Engineer: Which surface does our minibinder cover on the target, a DUF1285 domain-containing protein from Gammaproteobacteria?
The target sequence: MSTSIDPESLAARLGTANYPPVQAWKPSIKGEMALRITRDGEWMYQDSPIQRPALVRLLASVLRLDSDAEYYLVTPTEKLRITVDDVPFLAVEVEQTRTDSHQSLIFRTNVDDIVAADAEHELWVARGSQATGPLPYLHVRAGLNARITRPVFYALADFACQHRIDGQEFLGVFSGGAFFPLECTG
The starting binder: FDDQFDDGFLRLIQSIAKANKDLYENVSKKDKLKRKTYLKEYRQAKEFTPELKESLRRKRRREARQ

This is the structural model for those sequences.
């Protein structure tokens, strides 16, 4: 019943971002850059954190994952390899919306991407280790992924339901017309 | 910029900023109209929802914690 439009919500920002066309650029100059994106989402330049969010968002706009499985900052003239410890982004906020009886879960990353989980932006849980537990991820754009932070992952439980697939019961979430299992329950 | 950033970094940032600025200057009329229409719909919808006021208050609290 309570579907509403709120331009200050995450749903209001879906589809409004534009990024430079980094996938089309074929830079001739190749190098490396002392930039590291940590598991906690910090952007470290020469081992010092970049503490200006607008600057981080600008760098993120030209981030590219190439077929060599390496991450780069790409301009029309140069491609600079960087270090990413796990994935480049964190999903730090989630909102539920409902349109025509369909749930859509809209995420915001720490670099202000706004993404609806769906068949093109898959949500999954990797097994992890005994020390980390399960590791939830979201595909954001162009092969660039986010790790879903623990508070956001716990919030997903509030949207979860039981669903049977091939005789197995899962706790998971529907979003954008797809079901994303979080945990096998039977 | 502060002393953390050397000349190479600053030149890179300028190049990235230019690429982003050129993108904005070439955003189509359709995309600009879509944003304008969306804001109009938002203003109309707020008359229905004391919940909108509460949603904005929760958002400000979340932003203050970050």

Analyst: A largely hydrophobic patch around the target's helical L55, L58 and L59, bordered by M33, Y45 and L80. The binder covers it with its opening loop and first helix. Every structure and binding effect here is computed, not measured.

Engineer: Is the target predicted to be bound less tightly after L12E/L52F?

Analyst: Yes, less tightly, with no reliable pose. Binder L12 rests against target M33 and L80, while binder L52 has no steady contact. A charge beside those greasy side chains is the likelier problem.

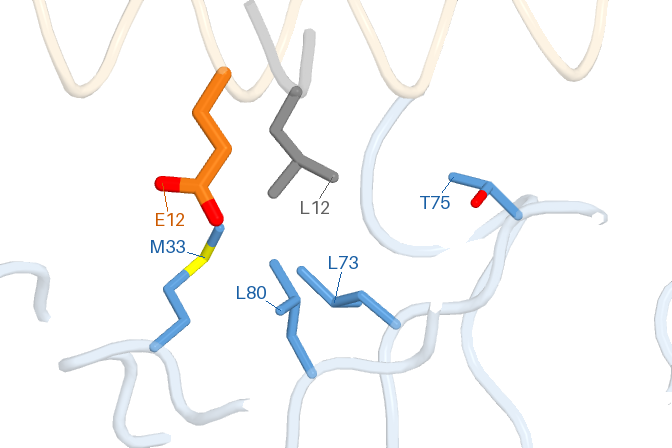
L12E near target M33, L73, T75 and L80, with the old side chain gray, the new one orange and target residues blue. In every panel, a dashed line is a polar contact in that particular model; the discussion ignores those that don't recur across predictions.

Engineer: Is the F1S/Y42N variant expected to bind worse?

Analyst: No, about equally, in a shifted pose. Serine gives up binder F1's packing on target R52, and position 42 holds no contact either way. That terminal ring seems dispensable here.

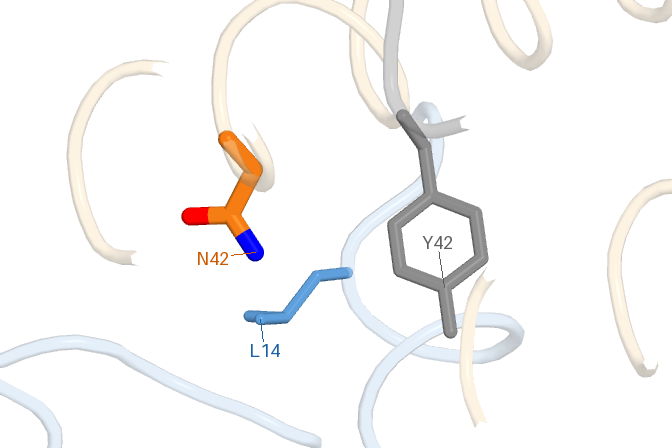
Y42N near target L14, with the old binder laid onto the new pose.

Engineer: How does Y42F/L56F affect the computed favourability of binding?

Analyst: It is essentially unaffected. The pose shifts, bringing binder F42 against target E95, I106, R108 and I114, and binder F56 against target D158. These new contacts lie outside the original patch and bring no net gain.

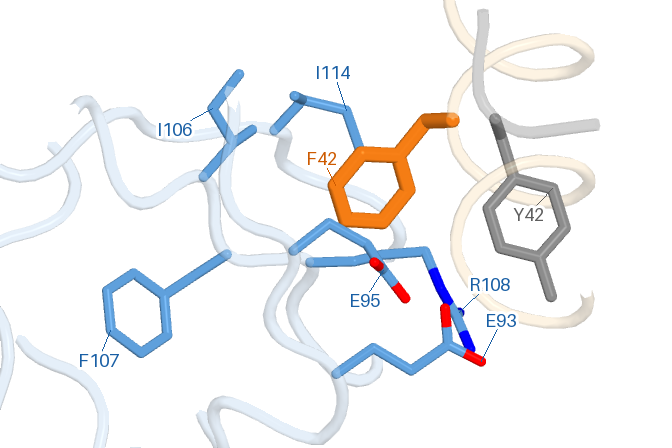
Y42F near target E95, I106, R108 and I114, with the old binder laid onto the new pose.

Engineer: Would D6S/N20D/L56Y/K59M disrupt modelled binding?

Analyst: Yes, it is weakened, and the placement becomes uncertain. Binder D6 hydrogen-bonds to target Y45 and Q46, which serine may be too short to reach. Binder N20 bonds to target S61 beside P20 and L58, where a charge may fit poorly. Either could be responsible.

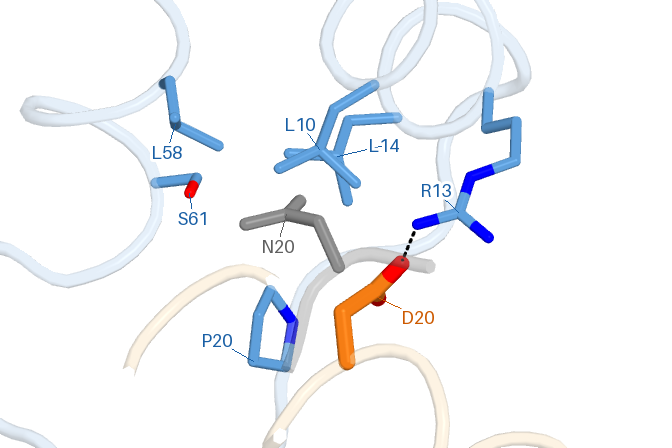
N20D near target P20, L58 and S61.

Engineer: Does K34I/R62Y loosen the predicted grip?

Analyst: No, it is about as tight, though the pose is uncertain. Neither position, both in the binder's second helix, has a steady target contact to lose.

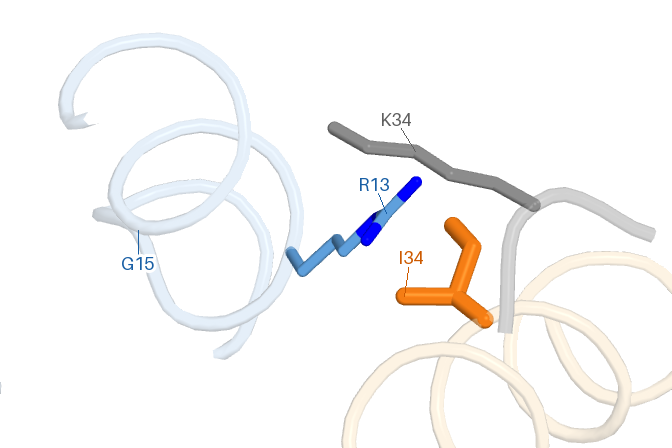
K34I near target R13 and G15.

Engineer: Should L56Y/R62I bind worse?

Analyst: No, about equally in the prediction, again without a trustworthy pose. Both original residues sit off the interface. This also makes L56Y a less likely cause of the earlier drop.

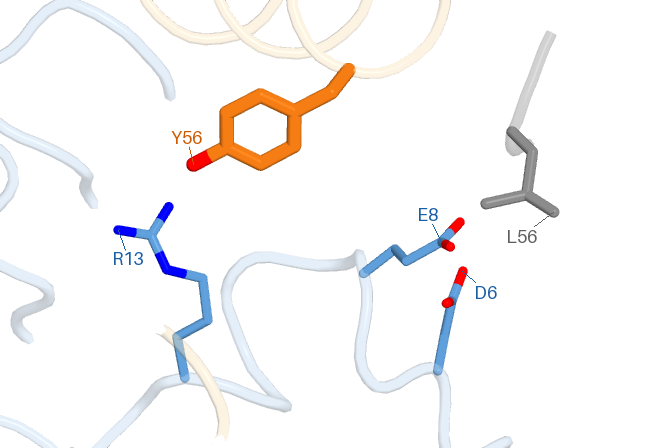
L56Y near target D6, E8 and R13, with the variant laid onto the earlier design's pose.

Engineer: What does E41R/L56M do to binding favourability?

Analyst: It is predicted to stay level, with a shift in pose. Binder E41 only grazes target I5, and neither new side chain finds a partner, so reversing the charge seems immaterial in this arrangement.

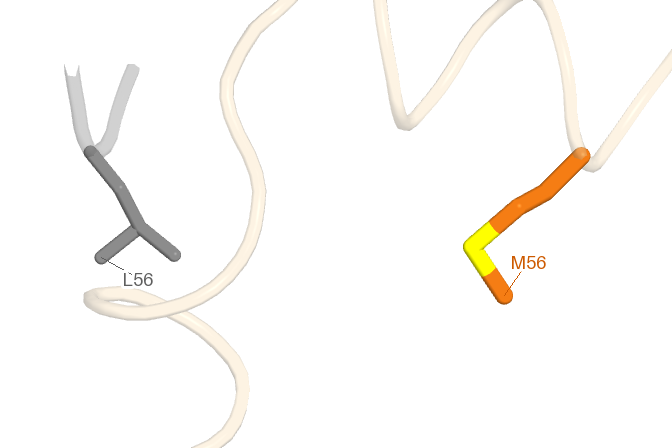
L56M, with the old binder laid onto the new pose and no target residue close enough to draw.

Engineer: Would F9E/V27T/K59R/R62K disrupt binding?

Analyst: Yes, predicted binding suffers, and no dependable pose emerges. Binder F9 nestles among target M33, Y45, I50 and L55, where a carboxylate would probably be costly to bury. The other swapped positions have little or no contact.

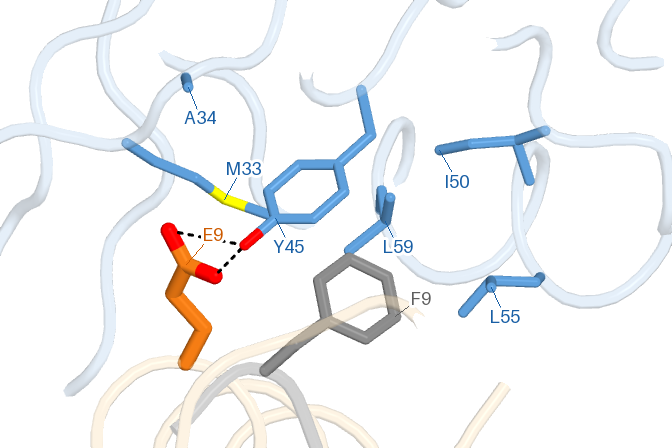
F9E near target M33, Y45, I50 and L55.

Engineer: Is the modelled hold less tight after F5Y/L52I?

Analyst: No, about as tight. Binder F5 lies against target Y45, I50 and L55; in the shifted pose, tyrosine keeps only L55. Position 52 stays clear of the target. The added hydroxyl appears tolerated.

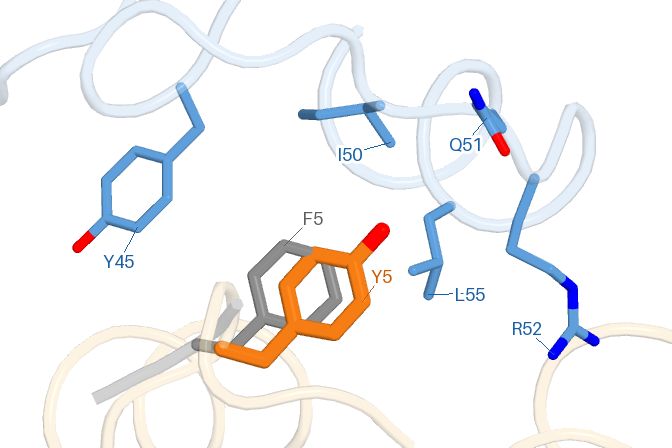
F5Y near target Y45, I50, R52 and L55.

Engineer: Is Q4N/F9E/V27E/A45V expected to bind worse?

Analyst: Yes, worse, with the placement unresolved. Both variants carrying F9E decline, consistent with that site rejecting charge. Shortening binder Q4 could also break its hydrogen bonds to the backbone of target S48 and P49.

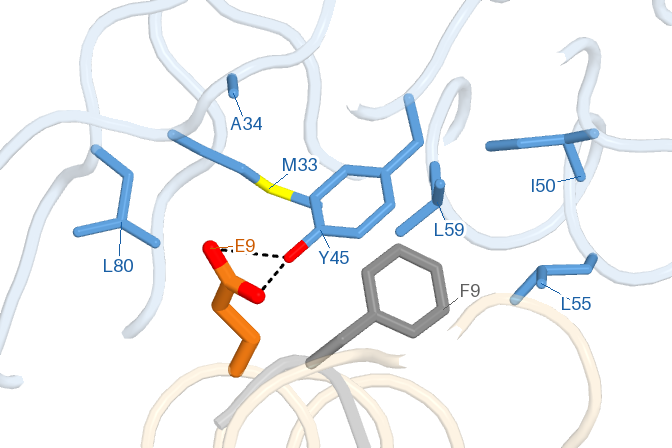
F9E near target M33, Y45, L55 and L59.

Engineer: How does computed favourability respond to N20T/Q66M?

Analyst: It hardly moves. Binder T20 keeps target P20 but loses L58 and the S61 hydrogen bond, while the pose shifts and binder A19 gains target P76. Position 66 stays free. The S61 bond seems expendable, so the starting design remains the running best.

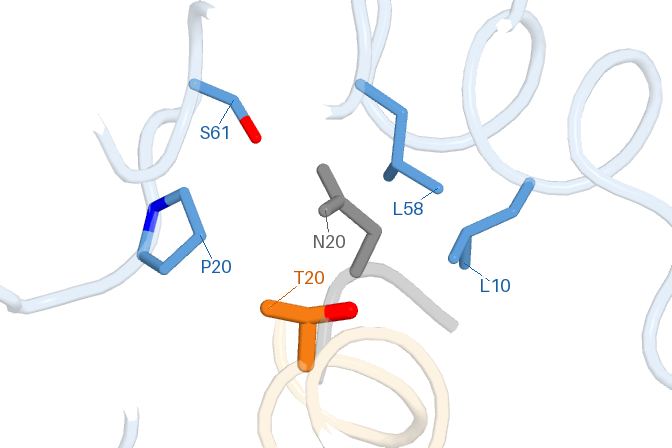
N20T near target P20, L58 and S61.

Engineer: Would F5Y/K40F disrupt binding?

Analyst: No, predicted binding is greatly enhanced, making this the running best. Binder Y5 packs on target Y45, and F40, replacing a lysine without steady contact, merely brushes target R57. Those contacts don't explain the gain, but the binder adopts a different pose, with its second helix against target N18, R57 and L58. F5Y made little difference alongside L52I, which hints at K40F or the combination, though neither swap is isolated.

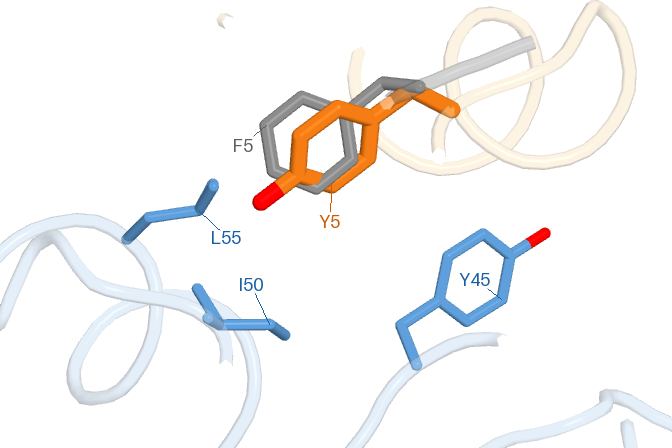
F5Y near target Y45, I50 and L55.

Engineer: From there, is the target bound less tightly after L33G/E41L?

Analyst: No, more tightly in the prediction, and both swaps carry forward. Binder E41, now salt-bridged to target R57 and touching L58, becomes a leucine against target P20, L58 and S61. Glycine at 33 largely gives up target T16 and N18, while binder I13 gains target L55 and binder Q44 gains L58. Nonpolar packing may be worth more here than the salt bridge, though the glycine could contribute.

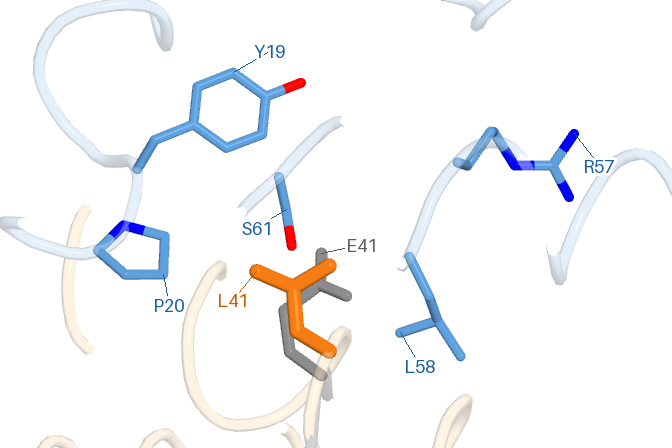
E41L near target P20, R57, L58 and S61.

Engineer: Is F9L/K34Q predicted to bind worse?

Analyst: Yes, worse. Binder F9 spans target M33, Y45, L55 and L59, but leucine reaches only Y45. Position 34 keeps target N18, and other contacts are both gained and lost. With the F9E variants, this suggests the site needs a large ring as well as hydrophobicity.

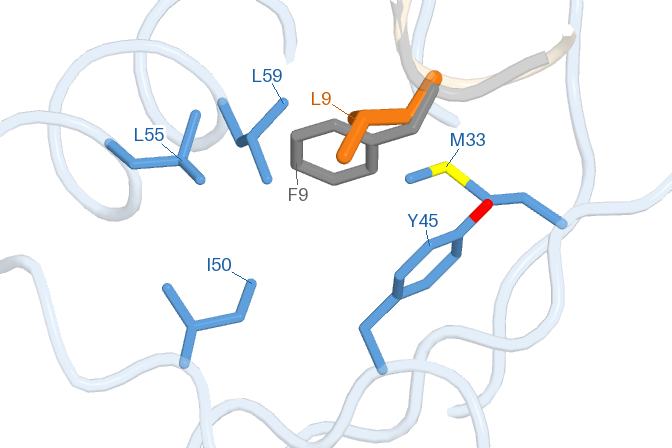
F9L near target M33, Y45, L55 and L59.

Engineer: How does L12F/K36R/L41Y/P50A affect favourability?

Analyst: It goes up in the prediction, giving a new running best. Binder L12 touches only target M33, whereas phenylalanine also reaches L59, V62, L73, T75, E78 and L80. Binder Y41 keeps leucine's partners, and positions 36 and 50 make no steady contact. Binder S15 gains hydrogen bonds to target T75 and T77, although binder R11 loses its salt bridge to target E78. Filling the pocket at 12 is the most plausible cause, but it isn't isolated.

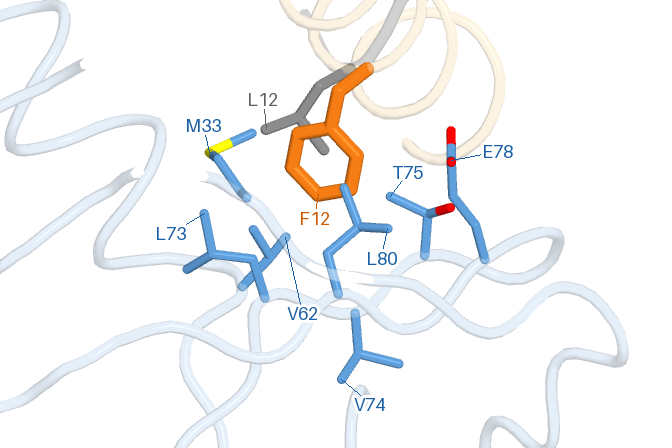
L12F near target M33, V62, L73, T75, E78 and L80.

Engineer: Would I13S/A19P/Y38W/A45G disrupt binding?

Analyst: Yes, severely, in the prediction. Binder I13 and A45 both pack on target L58; serine barely reaches it and glycine loses it. Proline at 19 loses target W25 and P76, and position 38 stays marginal. Proline and glycine may also destabilize their helices, so the blame could be shared.

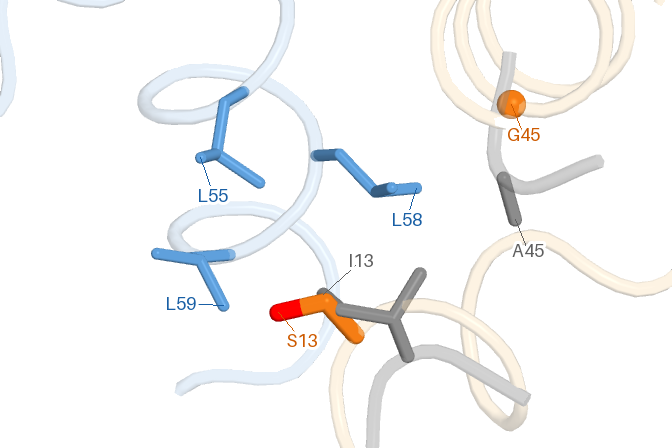
I13S and A45G near target L55, L58 and L59.

Engineer: Which design comes out best overall?

Analyst: The one carrying F5Y/L12F/L33G/K36R/K40F/E41Y/P50A relative to the start. It is predicted to bind far better, with a confidently modelled interface.
Its sequence: FDDQYDDGFLRFIQSIAKANKDLYENVSKKDKGKRRTYLFYYRQAKEFTAELKESLRRKRRREARQ

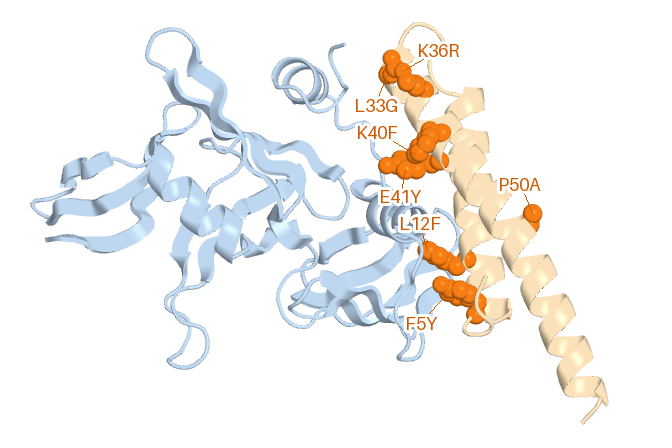
The final complex, with the target pale blue, the binder pale orange and side chains that differ from the start as orange spheres.

Engineer: So what does this target want from a binder?

Analyst: The predictions favor large aromatic rings at binder positions 9 and 12, the former against target M33, Y45, L55 and L59, the latter reaching toward V62, L73 and L80. Around target L58, they favor nonpolar packing from binder I13, I16 and A45, with leucine or tyrosine at 41. Binder A19 and L23 cover target W25, and binder Y5 lies on target Y45 and L55.

Hydrogen bonds line the rim: binder Q4 to the target backbone, D6 to target Y45 and Q46, and S15 to target T75 and T77.

The predictions argue against charge at binder 9 or 12, a smaller side chain at 9, stripping the packing around target L58, and proline or glycine where the helices pack closely. Since the swaps all come in groups, each preference remains an inference.